# Side-chain replacements in a minibinder against an IS200/IS605 family transposase

Target, an IS200/IS605 family transposase from Chloroflexota (possibly a single domain of it): MPFWRNYYHIVWATKNREPFITPTIEPRLFAYIVRKSAELGAYVYAIDGWTEHTHAVAAIPPHVAVSHWVKTIKGASSHDLNQQGLPSHFAWQRGYGVLTLGQR

Starting minibinder, 83 residues: DKYLERIKRYIEIIDEKLDYLREKVKERGDDDFKKKLKRLEKFFQAIMKRVEKLLRENPSLYVRAENALKFFLTVVNIFLFND

The predicted pose of the binder on its target:
Amino acid sequence: MPFWRNYYHIVWATKNREPFITPTIEPRLFAYIVRKSAELGAYVYAIDGWTEHTHAVAAIPPHVAVSHWVKTIKGASSHDLNQQGLPSHFAWQRGYGVLTLGQR
Amino acid sequence: DKYLERIKRYIEIIDEKLDYLREKVKERGDDDFKKKLKRLEKFFQAIMKRVEKLLRENPSLYVRAENALKFFLTVVNIFLFND
Repeated sequence: MPFWRNYYHIVWATKNREPFITPTIEPRLFAYIVRKSAELGAYVYAIDGWTEHTHAVAAIPPHVAVSHWVKTIKGASSHDLNQQGLPSHFAWQRGYGVLTLGQR
Repeated sequence: DKYLERIKRYIEIIDEKLDYLREKVKERGDDDFKKKLKRLEKFFQAIMKRVEKLLRENPSLYVRAENALKFFLTVVNIFLFND
């Protein structure tokens, strides 16, 4: 397989931009996203955010669509938080923003 | 204050790297590259607004301001390496 360079800035928000991401749950959420990304073969270079959004810098292999990566981490992370009551109604907003990183 | 010194240094480094990208845009003339740089600069403006707000509110939030800049520096570095 030839060399690939697929780097992205991806951003997504909580449902209705509700401030669900408290300082207490933030480290759990970020660690979960990084771990789930690795299961897809992606590498998260950086993750940050605020109470109503999260964004990441990631390398995603060419056989994994960015939309699939987003759907997987959003679905798995919301389920994890719901199961723990953090809160039980935690939800992400539909959609995401993406910028492909590079001069080309 | 150690946080404030690091924040200033991160801003200076980011500014230098963005200046380099601006010169590359002039050299290449690529419309796609120009559009991506505009989005990156708009993103930096948003980062700086957040940093300024955090620094005004409480010294306990200086670490979050530093983290926002470190995140953005990661974006810029990848942009530079992925030519």

The site lay mainly on the target's β-strands. Binder helix 3 covered a patch around target His9, Ala46 and Val57 and extended toward target Tyr7 and Leu101. Binder helix 2 ran alongside it, meeting target His9, His55 and Leu99. At one end, both helices reached target Trp50, near the helix that carries target Glu26.

All structures and binding outcomes here are computational predictions, not measurements. Each design was made from, and compared with, the baseline, meaning the best design up to that point.

## 1. T74V/D83N

With T74V in helix 3 and D83N at the C-terminus, the design was predicted to bind more tightly than the starting sequence. Val74 sat against target Ala46 and Val57 as threonine had, but offered these nonpolar residues a methyl in place of a hydroxyl. Asp83 had rested against target Gln103, whereas Asn83 hydrogen-bonded to the backbone of target Leu101. Binder Lys36 gained a hydrogen bond to the target backbone, and binder Asn82 lost one. Either replacement could account for the gain, and both entered the baseline.

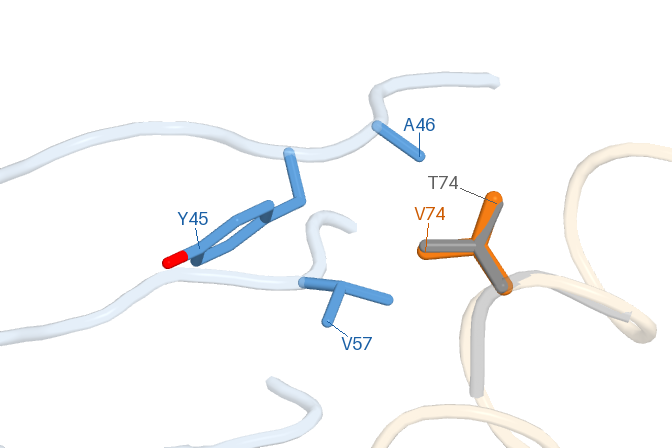
T74V beside target Tyr45, Ala46 and Val57, with the old side chain in gray, the new one in orange and target residues in blue. These views use one predicted model apiece and draw its polar contacts as dashes; the discussion ignores those that don't recur across predictions.

## 2. L54I/N82D

Predicted binding was weaker after L54I in helix 2 and N82D in helix 3. Ile54 retained leucine's contact with target Trp50. Asn82 had touched target Tyr7, Gly102 and Arg104; Asp82 left Arg104 but formed a salt bridge with target Arg5 and a hydrogen bond to the target's Gln103 backbone. The cost of desolvating a carboxylate, or of placing a β-branched residue in a helix, may have outweighed these additions. Neither replacement was kept.

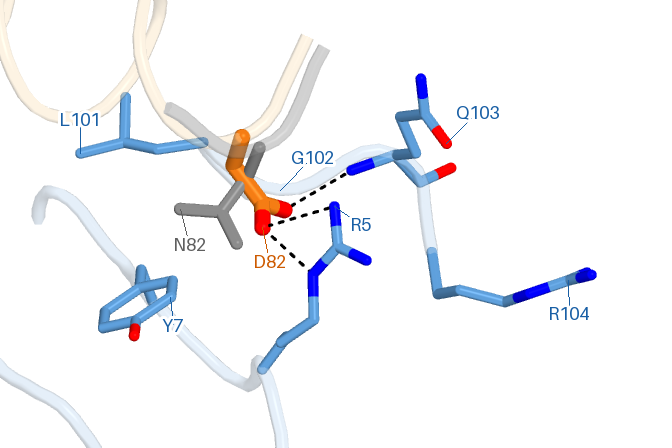
N82D among target Arg5, Tyr7 and Leu101 through Arg104.

## 3. F79N/N82A

F79N/N82A, near the end of helix 3, greatly reduced predicted binding and was discarded. Phe79 had lain against target Leu101, which Asn79 only grazed, and Ala82 kept target Gly102 but lost Tyr7 and Arg104. In binder helix 2, Lys36 and Arg39 also lost their hydrogen bonds to the target backbone. Shrinking both side chains probably loosened the hold on this strand.

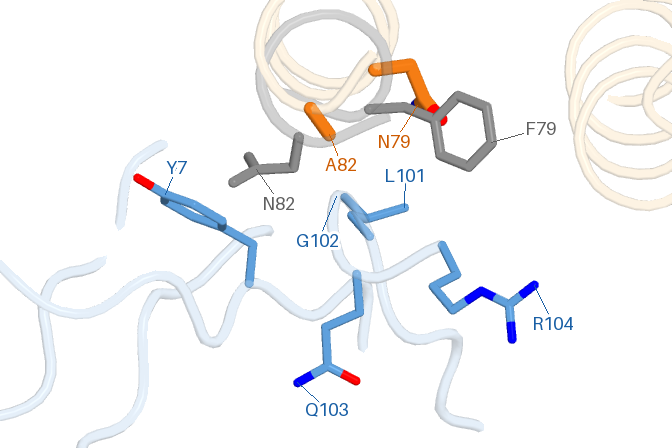
F79N/N82A with target Tyr7 and Leu101 through Arg104.

## 4. R50G/F79M

The design combining R50G in helix 2 with F79M in helix 3 was predicted to bind more weakly. Met79 still met target Leu101, but glycine could not replace the packing of binder Arg50 against target Trp50. Glycine also tends to destabilize helices, making it a plausible cause, although methionine may have contributed. The baseline stood.

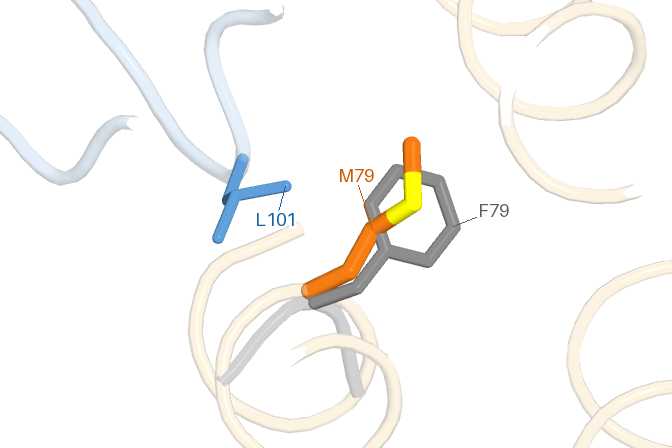
F79M next to target Leu101.

## 5. R64L

R64L alone, in helix 3, made predicted binding much weaker and was not retained. Arg64 had formed a salt bridge with target Glu26 while lying against target Trp50. The leucine variant could not be placed reliably on the target, so its contacts were unknown. Arginine's charge and reach, both absent from leucine, probably helped anchor this end of the binder.

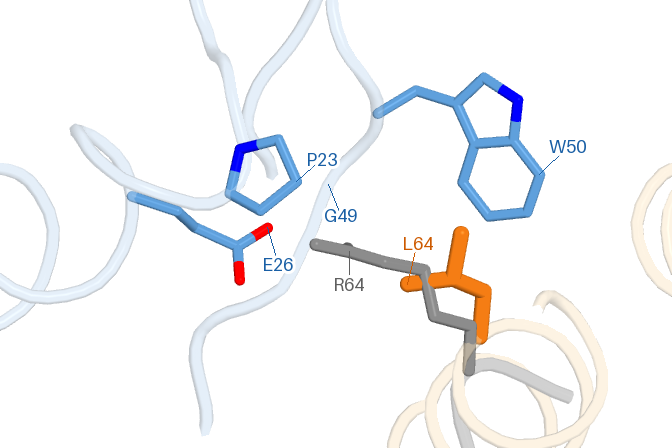
R64L with target Pro23, Glu26, Gly49 and Trp50.

## 6. K53R

Predicted binding was essentially unchanged by K53R in helix 2. Neither lysine nor arginine made lasting contact with the target, consistent with a neutral exchange of one positive side chain for another. The baseline kept Lys53.

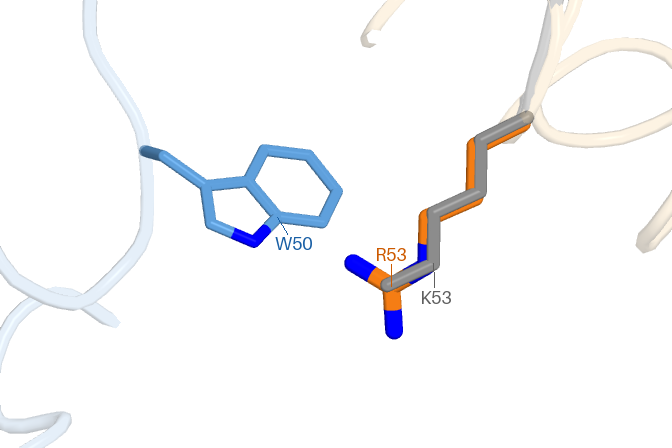
K53R shown with target Trp50.

## 7. R50K

R50K in helix 2 left predicted binding about the same. Lys50 preserved arginine's packing against target Trp50 and hydrogen-bonded to the backbone of target Gly49. Either long, basic side chain seemed adequate here, and Arg50 stayed in the baseline.

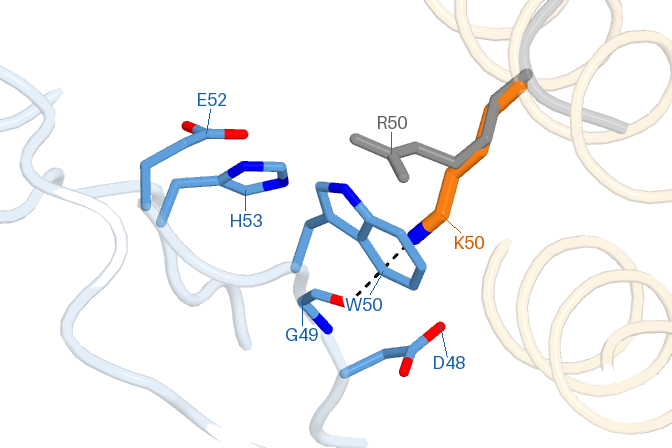
R50K near target Gly49, Trp50 and Glu52.

## 8. F33L/L40I

The helix 2 pair F33L/L40I improved predicted binding and was carried forward. Binder position 33 had no persistent target contact before or after, and Ile40 touched target Leu99 as Leu40 had. The contacts therefore did not explain the gain, which might reflect a subtler fit or altered packing within the binder.

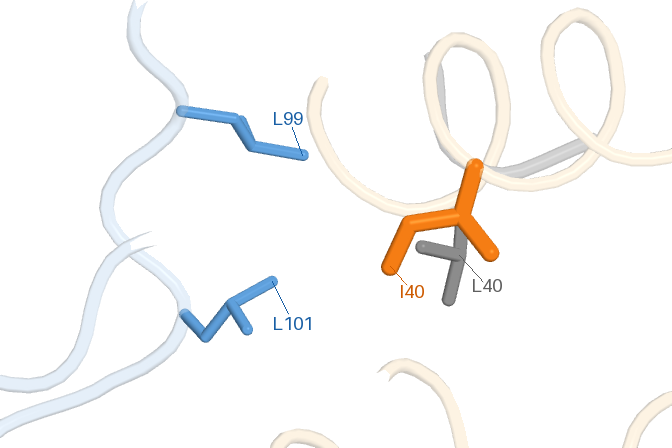
L40I beside target Leu99 and Leu101.

## 9. F43Y/R64M

With F43Y in helix 2 and R64M in helix 3, the design was predicted to bind far more weakly. Tyr43 kept phenylalanine's contacts with target His9 and His55 and added a hydrogen bond to the latter. Met64 still reached target Trp50 but could not form the salt bridge to target Glu26. Given design 5, losing arginine was the likelier cause, though a penalty from tyrosine could not be excluded. Both replacements were dropped.

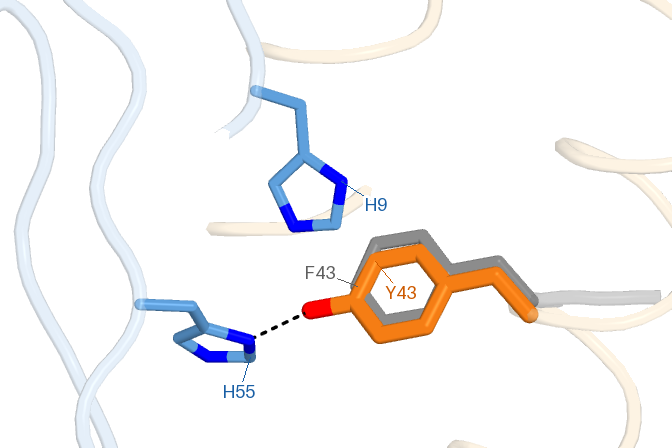
F43Y with target His9 and His55.

## 10. F71I

Predicted binding was sharply reduced by F71I in the middle of helix 3. The Phe71 ring had spanned target His9, Ala46 through Asp48, and His55 through Val57. Ile71 no longer reached His9 or Ala56, and new contacts from binder Arg64 and Val75 did not compensate. This patch apparently called for a broad ring as well as hydrophobicity, and the baseline kept Phe71.

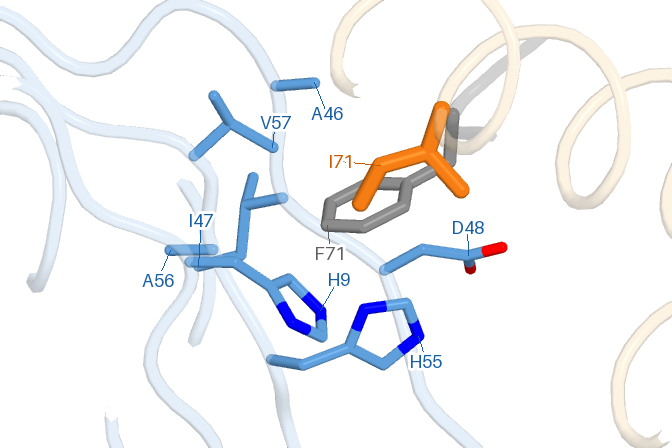
F71I over target His9, Ala46 through Asp48, and His55 through Val57.

## 11. F43Q/F81E

F43Q/F81E, in helices 2 and 3 respectively, gave weaker predicted binding and was set aside. Gln43 traded packing against target His9 and His55 for a hydrogen bond to His9. Glu81 lost both the packing and the backbone hydrogen bond that Phe81 had made with target Arg104. Reduced nonpolar contact at either position could explain the decline.

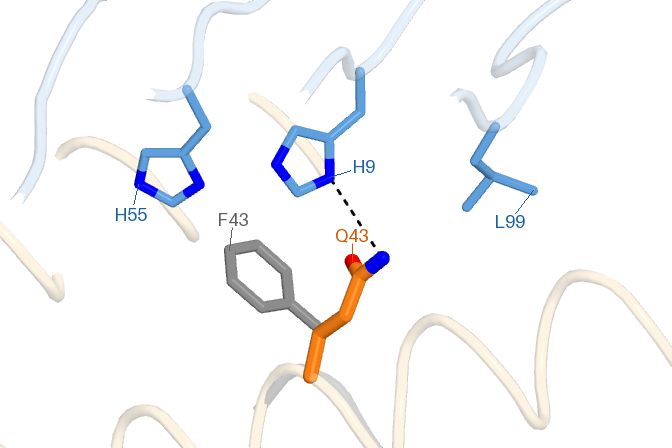
F43Q near target His9, His55 and Leu99.

## 12. R64V/F71Q

The helix 3 design R64V/F71Q was predicted to bind much more weakly and was not adopted. No dependable bound arrangement emerged. It lacked both the arginine that paired with target Glu26 and the ring that covered target Ala46 and Val57, so the result agreed with the single replacements in designs 5 and 10.

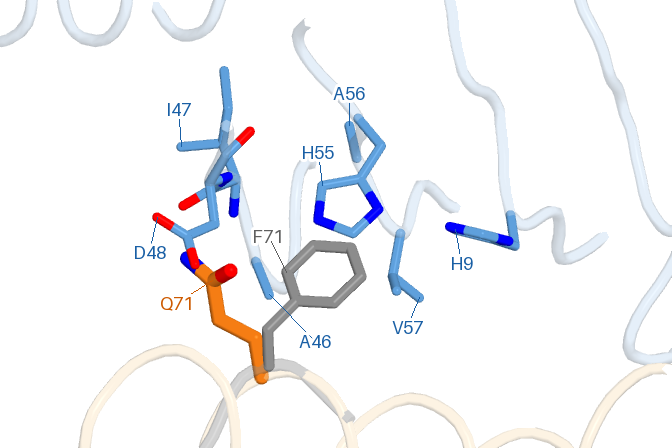
F71Q, with the variant superimposed on the baseline's pose, among target His9, Ala46, Asp48, His55 and Val57.

## 13. F71N/F81Q

After F71N/F81Q, both in helix 3, predicted binding was far weaker. Asn71 hydrogen-bonded to target Asp48, but of the ring's former partners it retained only Ala46 and Asp48. Gln81 merely brushed target Arg104, against which Phe81 had packed. Poor coverage of the central patch probably dominated, as design 10 would suggest, although the two effects were not separated. The baseline did not change.

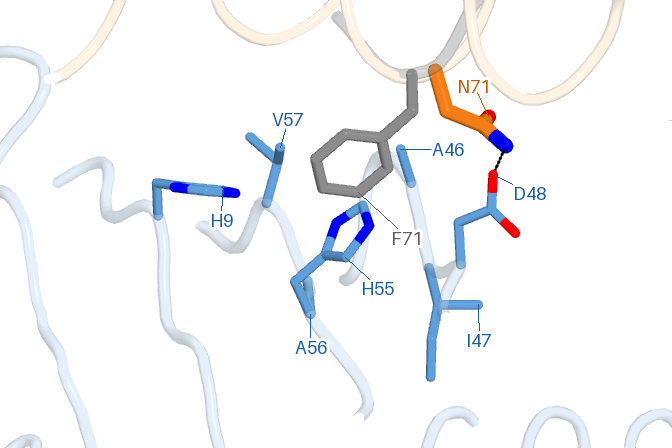
F71N with target His9, Ala46, Asp48, His55 and Val57.

## 14. R39F/F43M

R39F/F43M in helix 2 had little effect on predicted binding and was not carried forward. Phe39 stayed against target Leu99 but lacked arginine's hydrogen bond to the backbone of target Val98. Met43 kept target His9 and lost His55, while binder Val75 lost contact with target Leu101. Neither original side chain appeared essential, although opposing effects could have cancelled.

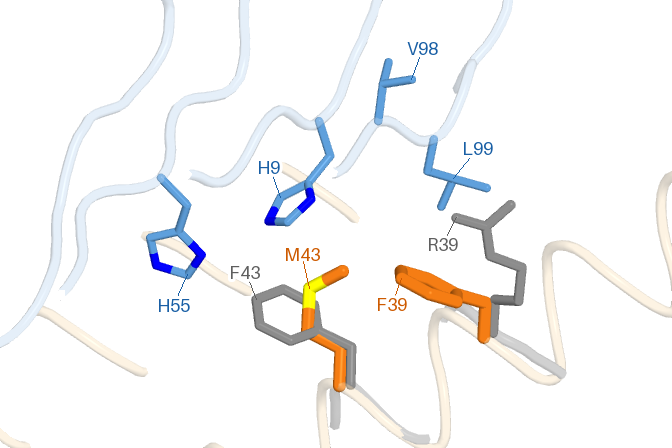
R39F/F43M beside target His9, His55, Val98 and Leu99.

## 15. F43L

Predicted binding was stronger with F43L alone, and this helix 2 replacement joined the baseline. Leu43 packed against target His9 without reaching His55. Elsewhere, binder Arg50 gained a salt bridge with target Glu52 and binder Arg64 a hydrogen bond to the backbone of target Gly49, while binder Phe81 stopped packing against target Arg104. The smaller side chain may have let the helices settle into a position that favored these polar contacts.

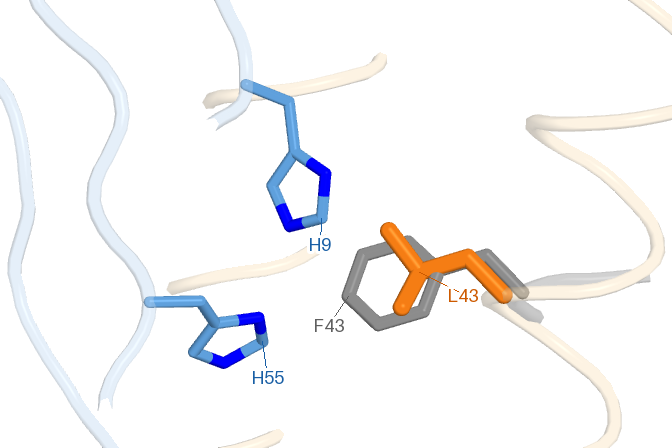
F43L next to target His9 and His55.

## 16. I40D/L43H

I40D/L43H in helix 2 greatly reduced predicted binding and was rejected. Ile40 and Leu43 had rested on target Leu99 and His9, respectively, but the variant's placement was too uncertain to assign contacts. A carboxylate facing leucine would probably be costly, and the two polar residues may also have disturbed the binder's own packing.

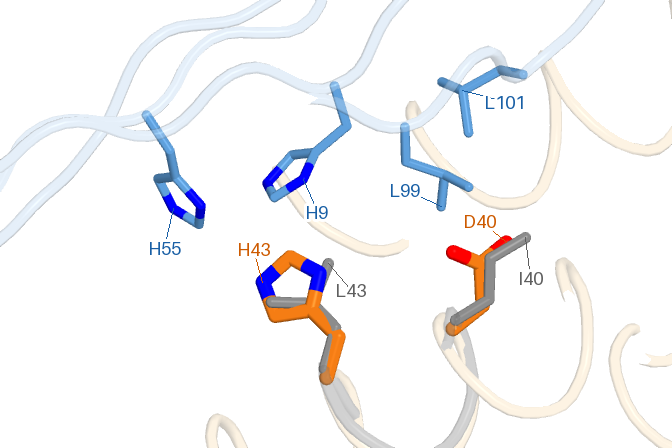
I40D/L43H, with the variant superimposed on the baseline's pose, near target His9, His55, Leu99 and Leu101.

## Final design and preferences of the site

Design 15 was the best overall. It carried F33L/L40I/F43L/T74V/D83N, had a confidently modelled interface and was predicted to bind far more tightly than the starting minibinder.

Final sequence: DKYLERIKRYIEIIDEKLDYLREKVKERGDDDLKKKLKRIEKLFQAIMKRVEKLLRENPSLYVRAENALKFFLVVVNIFLFNN

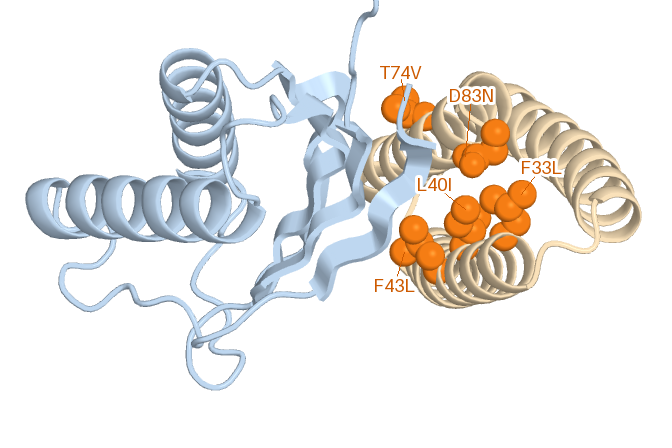
The final complex, with the target in pale blue, the binder in pale orange and side chains that differ from the start as orange spheres.

The predictions most clearly favored two anchors on binder helix 3: the aromatic ring of Phe71 across the target's central strands, and the long, positive side chain of Arg64 against target Glu26 and Trp50. Every design that replaced either had much weaker predicted binding.

Around these anchors, the predictions favored nonpolar packing, with binder Leu43 on target His9, where leucine outperformed phenylalanine. Paired replacements gave less direct support for hydrophobic side chains at binder positions 40, 74 and 79, facing target Leu99, Val57 and Leu101 respectively, and for neutral asparagines at binder positions 82 and 83. Binder position 50 accepted either arginine or lysine beside target Trp50.

The changes to avoid, on these predictions, were an uncharged residue at binder position 64 and a smaller or polar one at 71. Polar residues at binder positions 40, 43, 79 and 81, and glycine at 50, also looked unfavorable, though each was tested only in combination. A new hydrogen bond did not rescue any design that had lost an anchor.